User: The target is a nucleotidyltransferase, with this sequence: MRSDTERLRDILEAIENIEKYTKQGKQRFEQDELVYTWIVYHLQIIGEASSAMSKTFMENHLEIPWRDMIDFRNILVHEYFQIDSRIIWKVVTEELPNLKKMVLEILKKLHD

The starting design is this minibinder: SLEEEIYMYRPVLGSLAAKMARLERKAASGEGLTPKEADFYRQLAALYNKFARKLEEVIRAYERERGRQ

Co-folded model of the target and the binder:
Amino acid sequence: MRSDTERLRDILEAIENIEKYTKQGKQRFEQDELVYTWIVYHLQIIGEASSAMSKTFMENHLEIPWRDMIDFRNILVHEYFQIDSRIIWKVVTEELPNLKKMVLEILKKLHD
Amino acid sequence: SLEEEIYMYRPVLGSLAAKMARLERKAASGEGLTPKEADFYRQLAALYNKFARKLEEVIRAYERERGRQ
């Protein structure tokens, strides 16, 4: 059974896998179906890990938008082809950096 | 690189297949699929088949570089 800490590391790894390709620019994201699908896949992983997080852990770390990530994953799973790619791009460039910062801060405290 | 593309295609194909399998199980359950779900399945299958063919091409190219026929 994966711990909350291990799930948090899964979230961090998924963010890093997304960043590898967002750093290559919006045009590649829009024009490369494999890159687009890879990014969406890892966004789904983030939501899945969030959904599996213990209730106590989530209550202790309300700075992380757990519900938003879970809800977004549900949209990605069920309405994949209807999602506007501009929404995906905004999430990964405008929201993920802050999530990464929060995850790293929590992991640092847990390690210490 | 060709290795990087192979690395990316495998989990992406797995994710598409998982979505298709869930819909296949629902179709078999007796309720069937709504028209929207059936269309979603067709789009997933089309993308899966496209990526599977591309992965096959990448694997062949990778093996030619290594094997030197």

How does it sit on the target?

Model: All structures and binding effects here are inferred by computation, not observed. Two binder helices lie against a helical face of the target. On the first, Tyr7, Met8, Tyr9, Pro11, Val12 and Ser15 cover a patch that includes the target's Leu34, Trp38 and Tyr41, flanked by polar contacts from the binder's Glu4 and Lys19. On the second, Phe40, Gln43, Leu44 and Leu47 gather around target Phe81, while the binder's Lys50 and Phe51 meet target Glu33.

User: Explain briefly how Tyr9Lys in the binder changes binding.

Model: It is predicted to erode binding severely. Tyr9 rests against target Leu34, and with lysine there is no reliable pose. A flexible, charged side chain is probably a poor substitute for a ring covering that leucine.

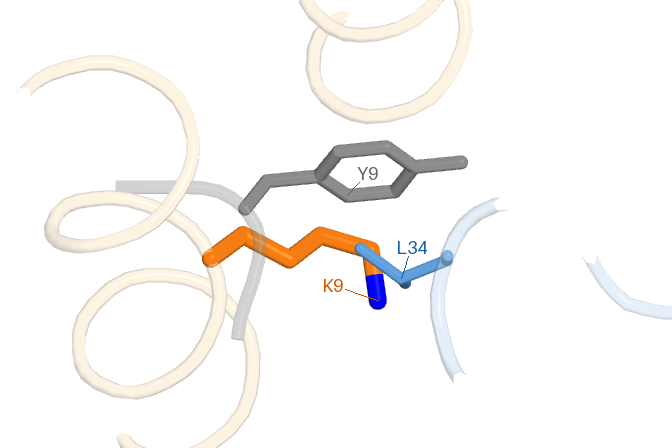
Tyr9Lys overlaid on the earlier pose near target Leu34, with the old side chain gray, the new one orange and target residues blue. Each close-up shows one of several predicted models, with close polar atoms joined by dashes; the text follows the consensus of the predictions, so the two can differ.

User: Does Lys19Asp+Lys50Met do anything to binding?

Model: Yes, it sharply weakens predicted binding. Lys19 hydrogen-bonds to target Gln44 and touches Val77, while Lys50 forms a salt bridge with target Glu33. Aspartate has less reach and methionine has no charge, so both polar links may be lost. The variant has no dependable pose, and neither substitution can be singled out.

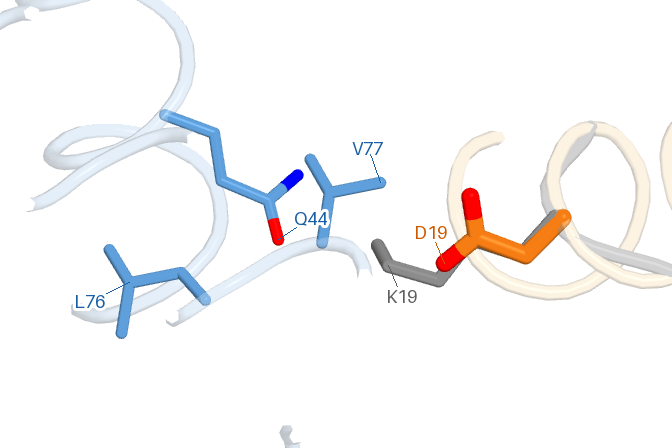
Lys19Asp overlaid on the earlier pose, with target Gln44, Leu76 and Val77.

User: Does Met8Val+Phe40Asn undermine what the starting design does well?

Model: Yes, it is predicted to undermine it badly. Met8 nestles among the target's Tyr21, Leu34, Val35 and Trp38, and Phe40 lies against its His78, Tyr80 and Phe81. No convincing pose remains. Shrinking both side chains probably strips nonpolar packing from both helices, though their shares are unknown.

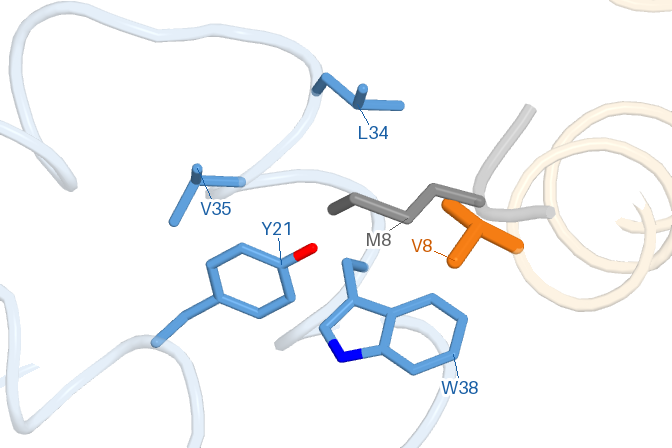
Met8Val with target Tyr21, Leu34, Val35 and Trp38.

User: Is Gln43Lys favourable or unfavourable for binding?

Model: Favourable, by prediction, and it becomes the current lead. Both side chains sit against target Phe81, so the contacts alone don't explain the gain. Lysine may lay its longer carbon chain along the ring or bring its positive charge near the aromatic face.

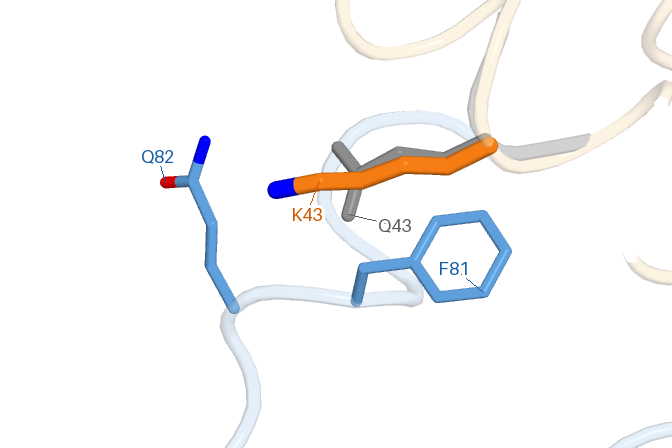
Gln43Lys with target Phe81 and Gln82.

User: How does Lys43Ile change binding from there?

Model: Predicted binding falls steeply, and Lys43 stays. Lysine leans on target Phe81, whereas the isoleucine variant cannot be placed with confidence. Being nonpolar is apparently not enough here: a chain branched close to the backbone may fit less well than a long, flexible one.

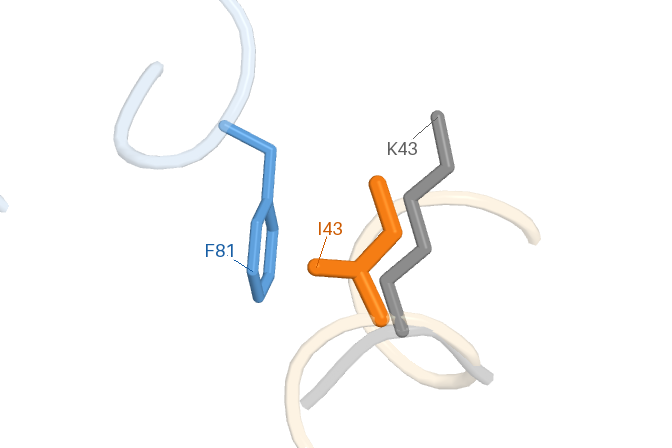
Lys43Ile overlaid on the earlier pose beside target Phe81.

User: Does Pro11Phe have any effect on binding?

Model: Yes, it weakens binding in the prediction and is dropped. Pro11, on the first helix, touches target Trp38 and Tyr41. Phenylalanine keeps both and also reaches target His42, so lost contact is not the explanation. The bulky ring may be awkward to accommodate.

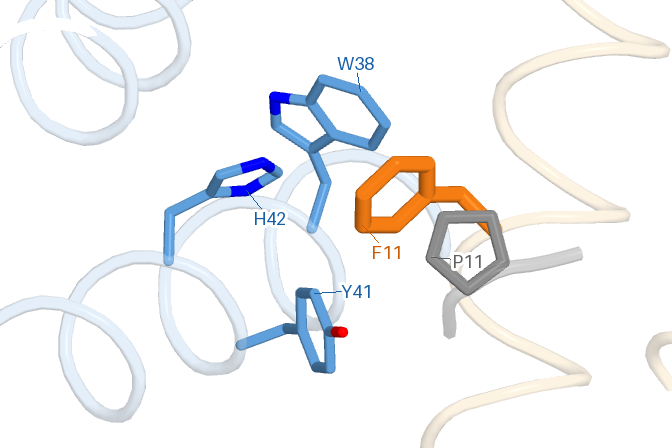
Pro11Phe with target Trp38, Tyr41 and His42.

User: Does Lys43Gln+Glu57Ala undercut the current lead?

Model: Yes, it is expected to bind less well, so the lead stands. Glutamine still touches target Phe81, and binder position 57 has no lasting target contact with either side chain. Undoing the earlier gain at position 43 is the likely cause, although Glu57Ala could contribute.

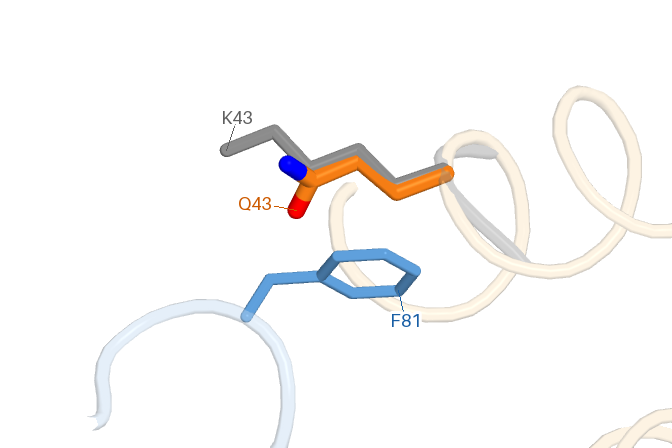
Lys43Gln beside target Phe81.

User: Would you call Leu47Ala favourable or unfavourable?

Model: Strongly unfavourable, as modelled. Leu47 sits against target Phe81 from the second helix. Alanine still touches that ring, but its methyl group fills much less space and probably leaves a gap in the nonpolar core of the interface.

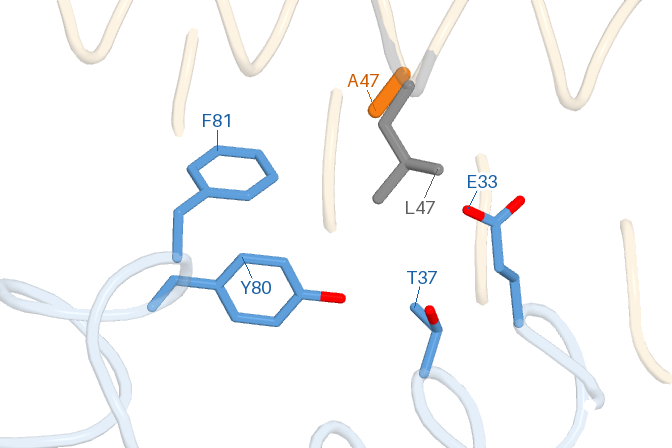
Leu47Ala with target Glu33, Thr37, Tyr80 and Phe81.

User: What does Glu4Leu do to binding?

Model: It lowers predicted binding. Glu4, near the start of the first helix, forms a salt bridge with target Lys20 and a hydrogen bond with Tyr21. Leucine can make neither and only grazes that tyrosine, which suggests this edge needs a polar partner.

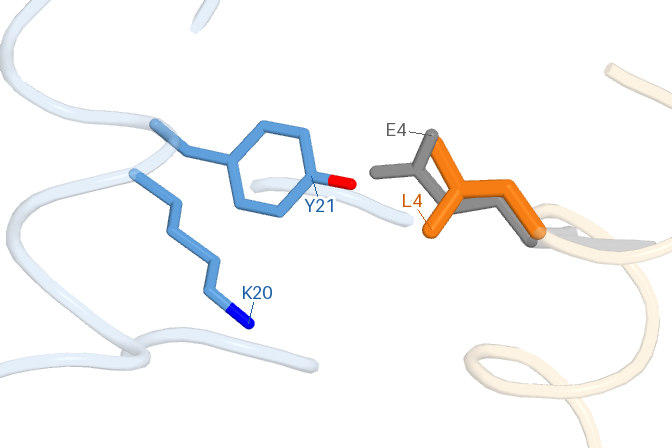
Glu4Leu with target Lys20 and Tyr21.

User: Does Arg22Met affect binding at all?

Model: Not really; it is predicted to be about neutral, and Arg22 stays. The arginine just brushes target Val77 and His78, while methionine settles against His78. That contact may be too peripheral to matter.

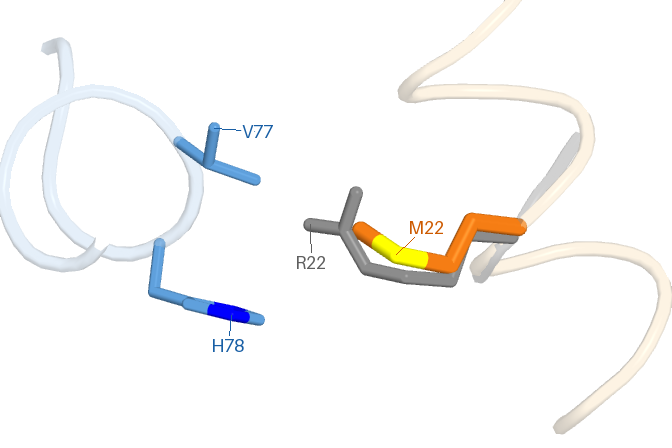
Arg22Met with target Val77 and His78.

User: Does Lys19Gln+Phe51Leu undermine the current lead's strengths?

Model: Yes, predicted binding declines. Gln19 hardly reaches target Gln44, losing the lysine's hydrogen bond. Leu51 only skims the target's Glu33, Leu34 and Thr37, where phenylalanine sits snugly. The binder's Leu47 gains contact with target Tyr80, and its Lys50 with Glu33, apparently without compensating. Either shortened side chain could be responsible.

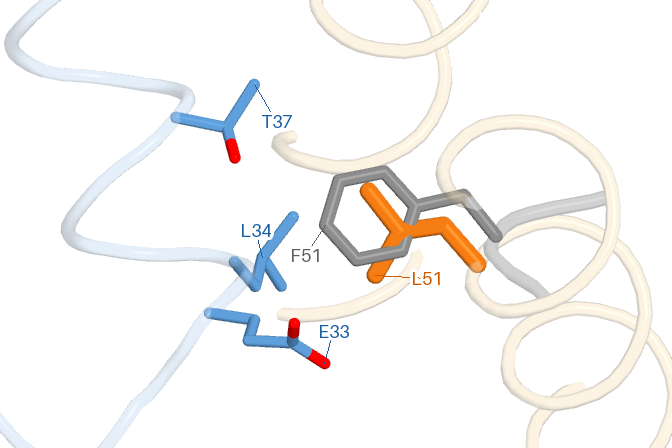
Phe51Leu with target Glu33, Leu34 and Thr37.

User: State whether Pro11Lys+Lys54Gln is favourable or unfavourable.

Model: It is computed to be highly unfavourable. No trustworthy pose emerges. Pro11 touches target Trp38 and Tyr41, whereas Lys54 has no persistent target contact, so lysine at position 11 is the likelier culprit, though the trial doesn't isolate it.

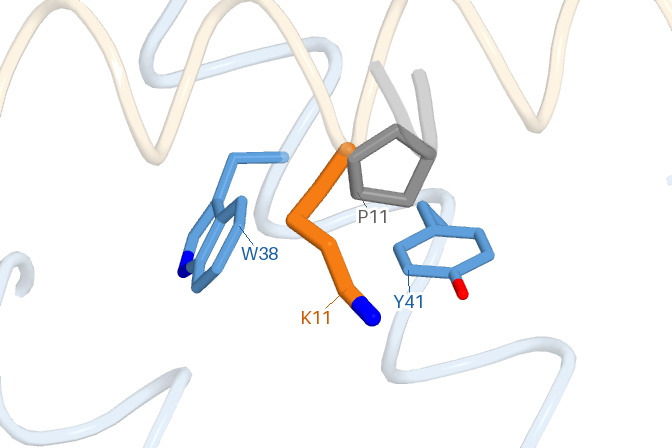
Pro11Lys with target Trp38 and Tyr41.

User: Explain how Phe51Tyr changes binding.

Model: It erodes predicted binding greatly. Tyrosine hydrogen-bonds to target Thr37 and the backbone of Glu33 and still rests against both, but loses phenylalanine's contact with Leu34. The binder's Val12 also leaves that leucine, while its Glu4 gains packing against target Tyr21. Fitting in the hydroxyl may displace the ring and cost more than the hydrogen bonds repay.

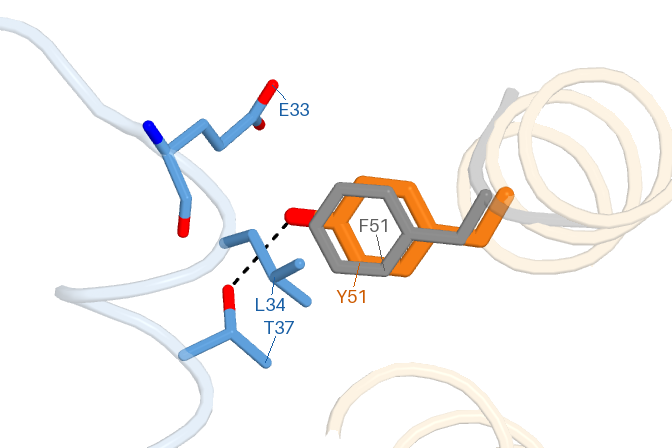
Phe51Tyr with target Glu33, Leu34 and Thr37.

User: Does Pro11Glu+Leu16Phe do anything to binding?

Model: Yes, it strengthens predicted binding and becomes the current lead. Glu11 keeps proline's contacts with target Trp38 and Tyr41 and adds a hydrogen bond to Tyr41. Phe16 reaches target Thr37, where leucine has no stable contact. The binder's Val12 shifts from target Leu34 to Tyr41, and its Glu5 picks up Leu34. The hydrogen bond and the added ring could each help, but neither is tested alone.

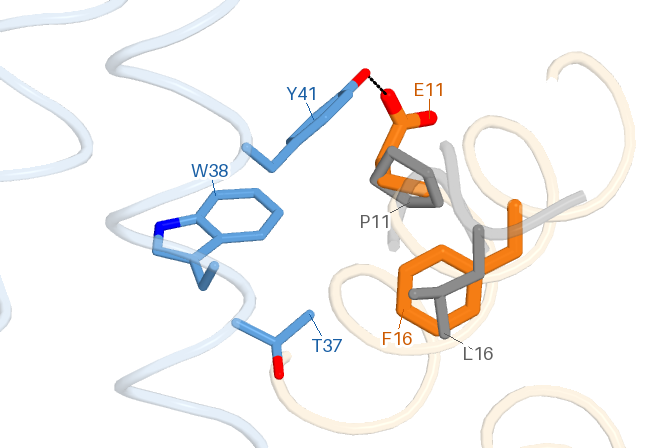
Pro11Glu+Leu16Phe with target Thr37, Trp38 and Tyr41.

User: Does Ser15Trp undermine what this lead does well?

Model: No, it keeps pace in the prediction, and Ser15 is retained. Serine touches target Tyr41, while tryptophan spreads across the target's Val40, Tyr41, Gln44 and Tyr80 and hydrogen-bonds to Gln44. However, the binder's Lys19 loses its own bond to that glutamine, so gain and loss may cancel.

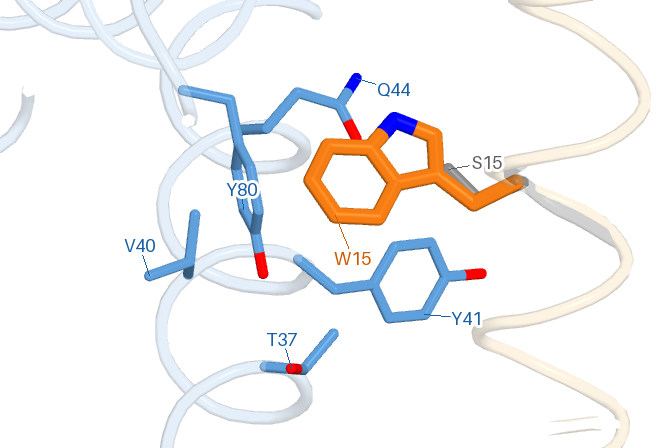
Ser15Trp with target Thr37, Val40, Tyr41, Gln44 and Tyr80.

User: Is Phe51His favourable or unfavourable?

Model: Unfavourable, according to the prediction. Histidine touches target Glu33 and hydrogen-bonds to Thr37, but gives up phenylalanine's packing against Leu34 and Thr37. The binder's Val12 also loses target Tyr41. As with tyrosine, a polar ring seems a poor exchange for close nonpolar contact.

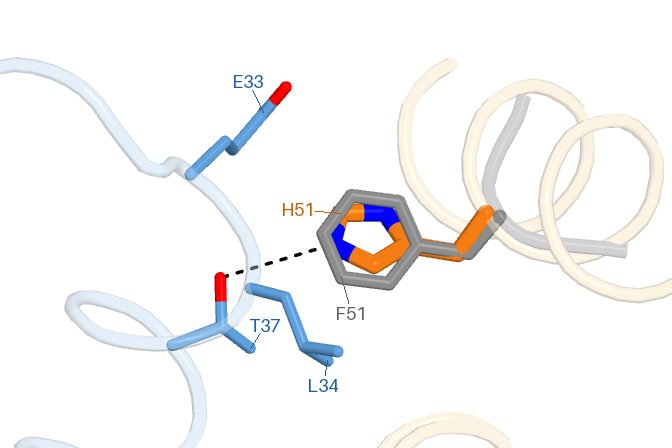
Phe51His with target Glu33, Leu34 and Thr37.

User: Which design is best overall?

Model: The one carrying Pro11Glu+Leu16Phe+Gln43Lys: SLEEEIYMYREVLGSFAAKMARLERKAASGEGLTPKEADFYRKLAALYNKFARKLEEVIRAYERERGRQ

It is predicted to bind far better than the starting design, with a confidently modelled interface that also includes a salt bridge from binder Lys36 to target Glu79.

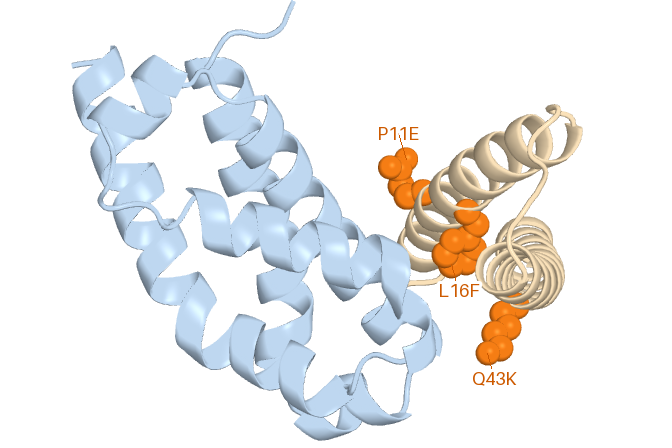
The final complex, with the target pale blue, the binder pale orange and side chains that differ from the start shown as orange spheres.

User: So what does this target want from a binder?

Model: The predictions favour close, mostly nonpolar packing on two patches. Around the target's Leu34, Thr37, Trp38 and Tyr41, the binder uses Tyr7, Met8, Tyr9, Val12 and Phe51, and benefits from Glu11 and Phe16 as a pair. Around target Phe81, it uses Phe40, Leu44 and Leu47, with position 43 preferring lysine to glutamine or isoleucine. At the edges, the predictions favour keeping long polar side chains: binder Glu4 for target Lys20, binder Lys19 for target Gln44 and binder Lys50 for target Glu33, although only Glu4 is tested alone.

They argue against lysine at binder position 9, a bulky ring at 11, a small side chain at 47 and polar rings at 51. Positions 15 and 22 tolerate the substitutions tried, but extra contact there brings no predicted gain. New contacts are worth little if they displace ones the binder already makes.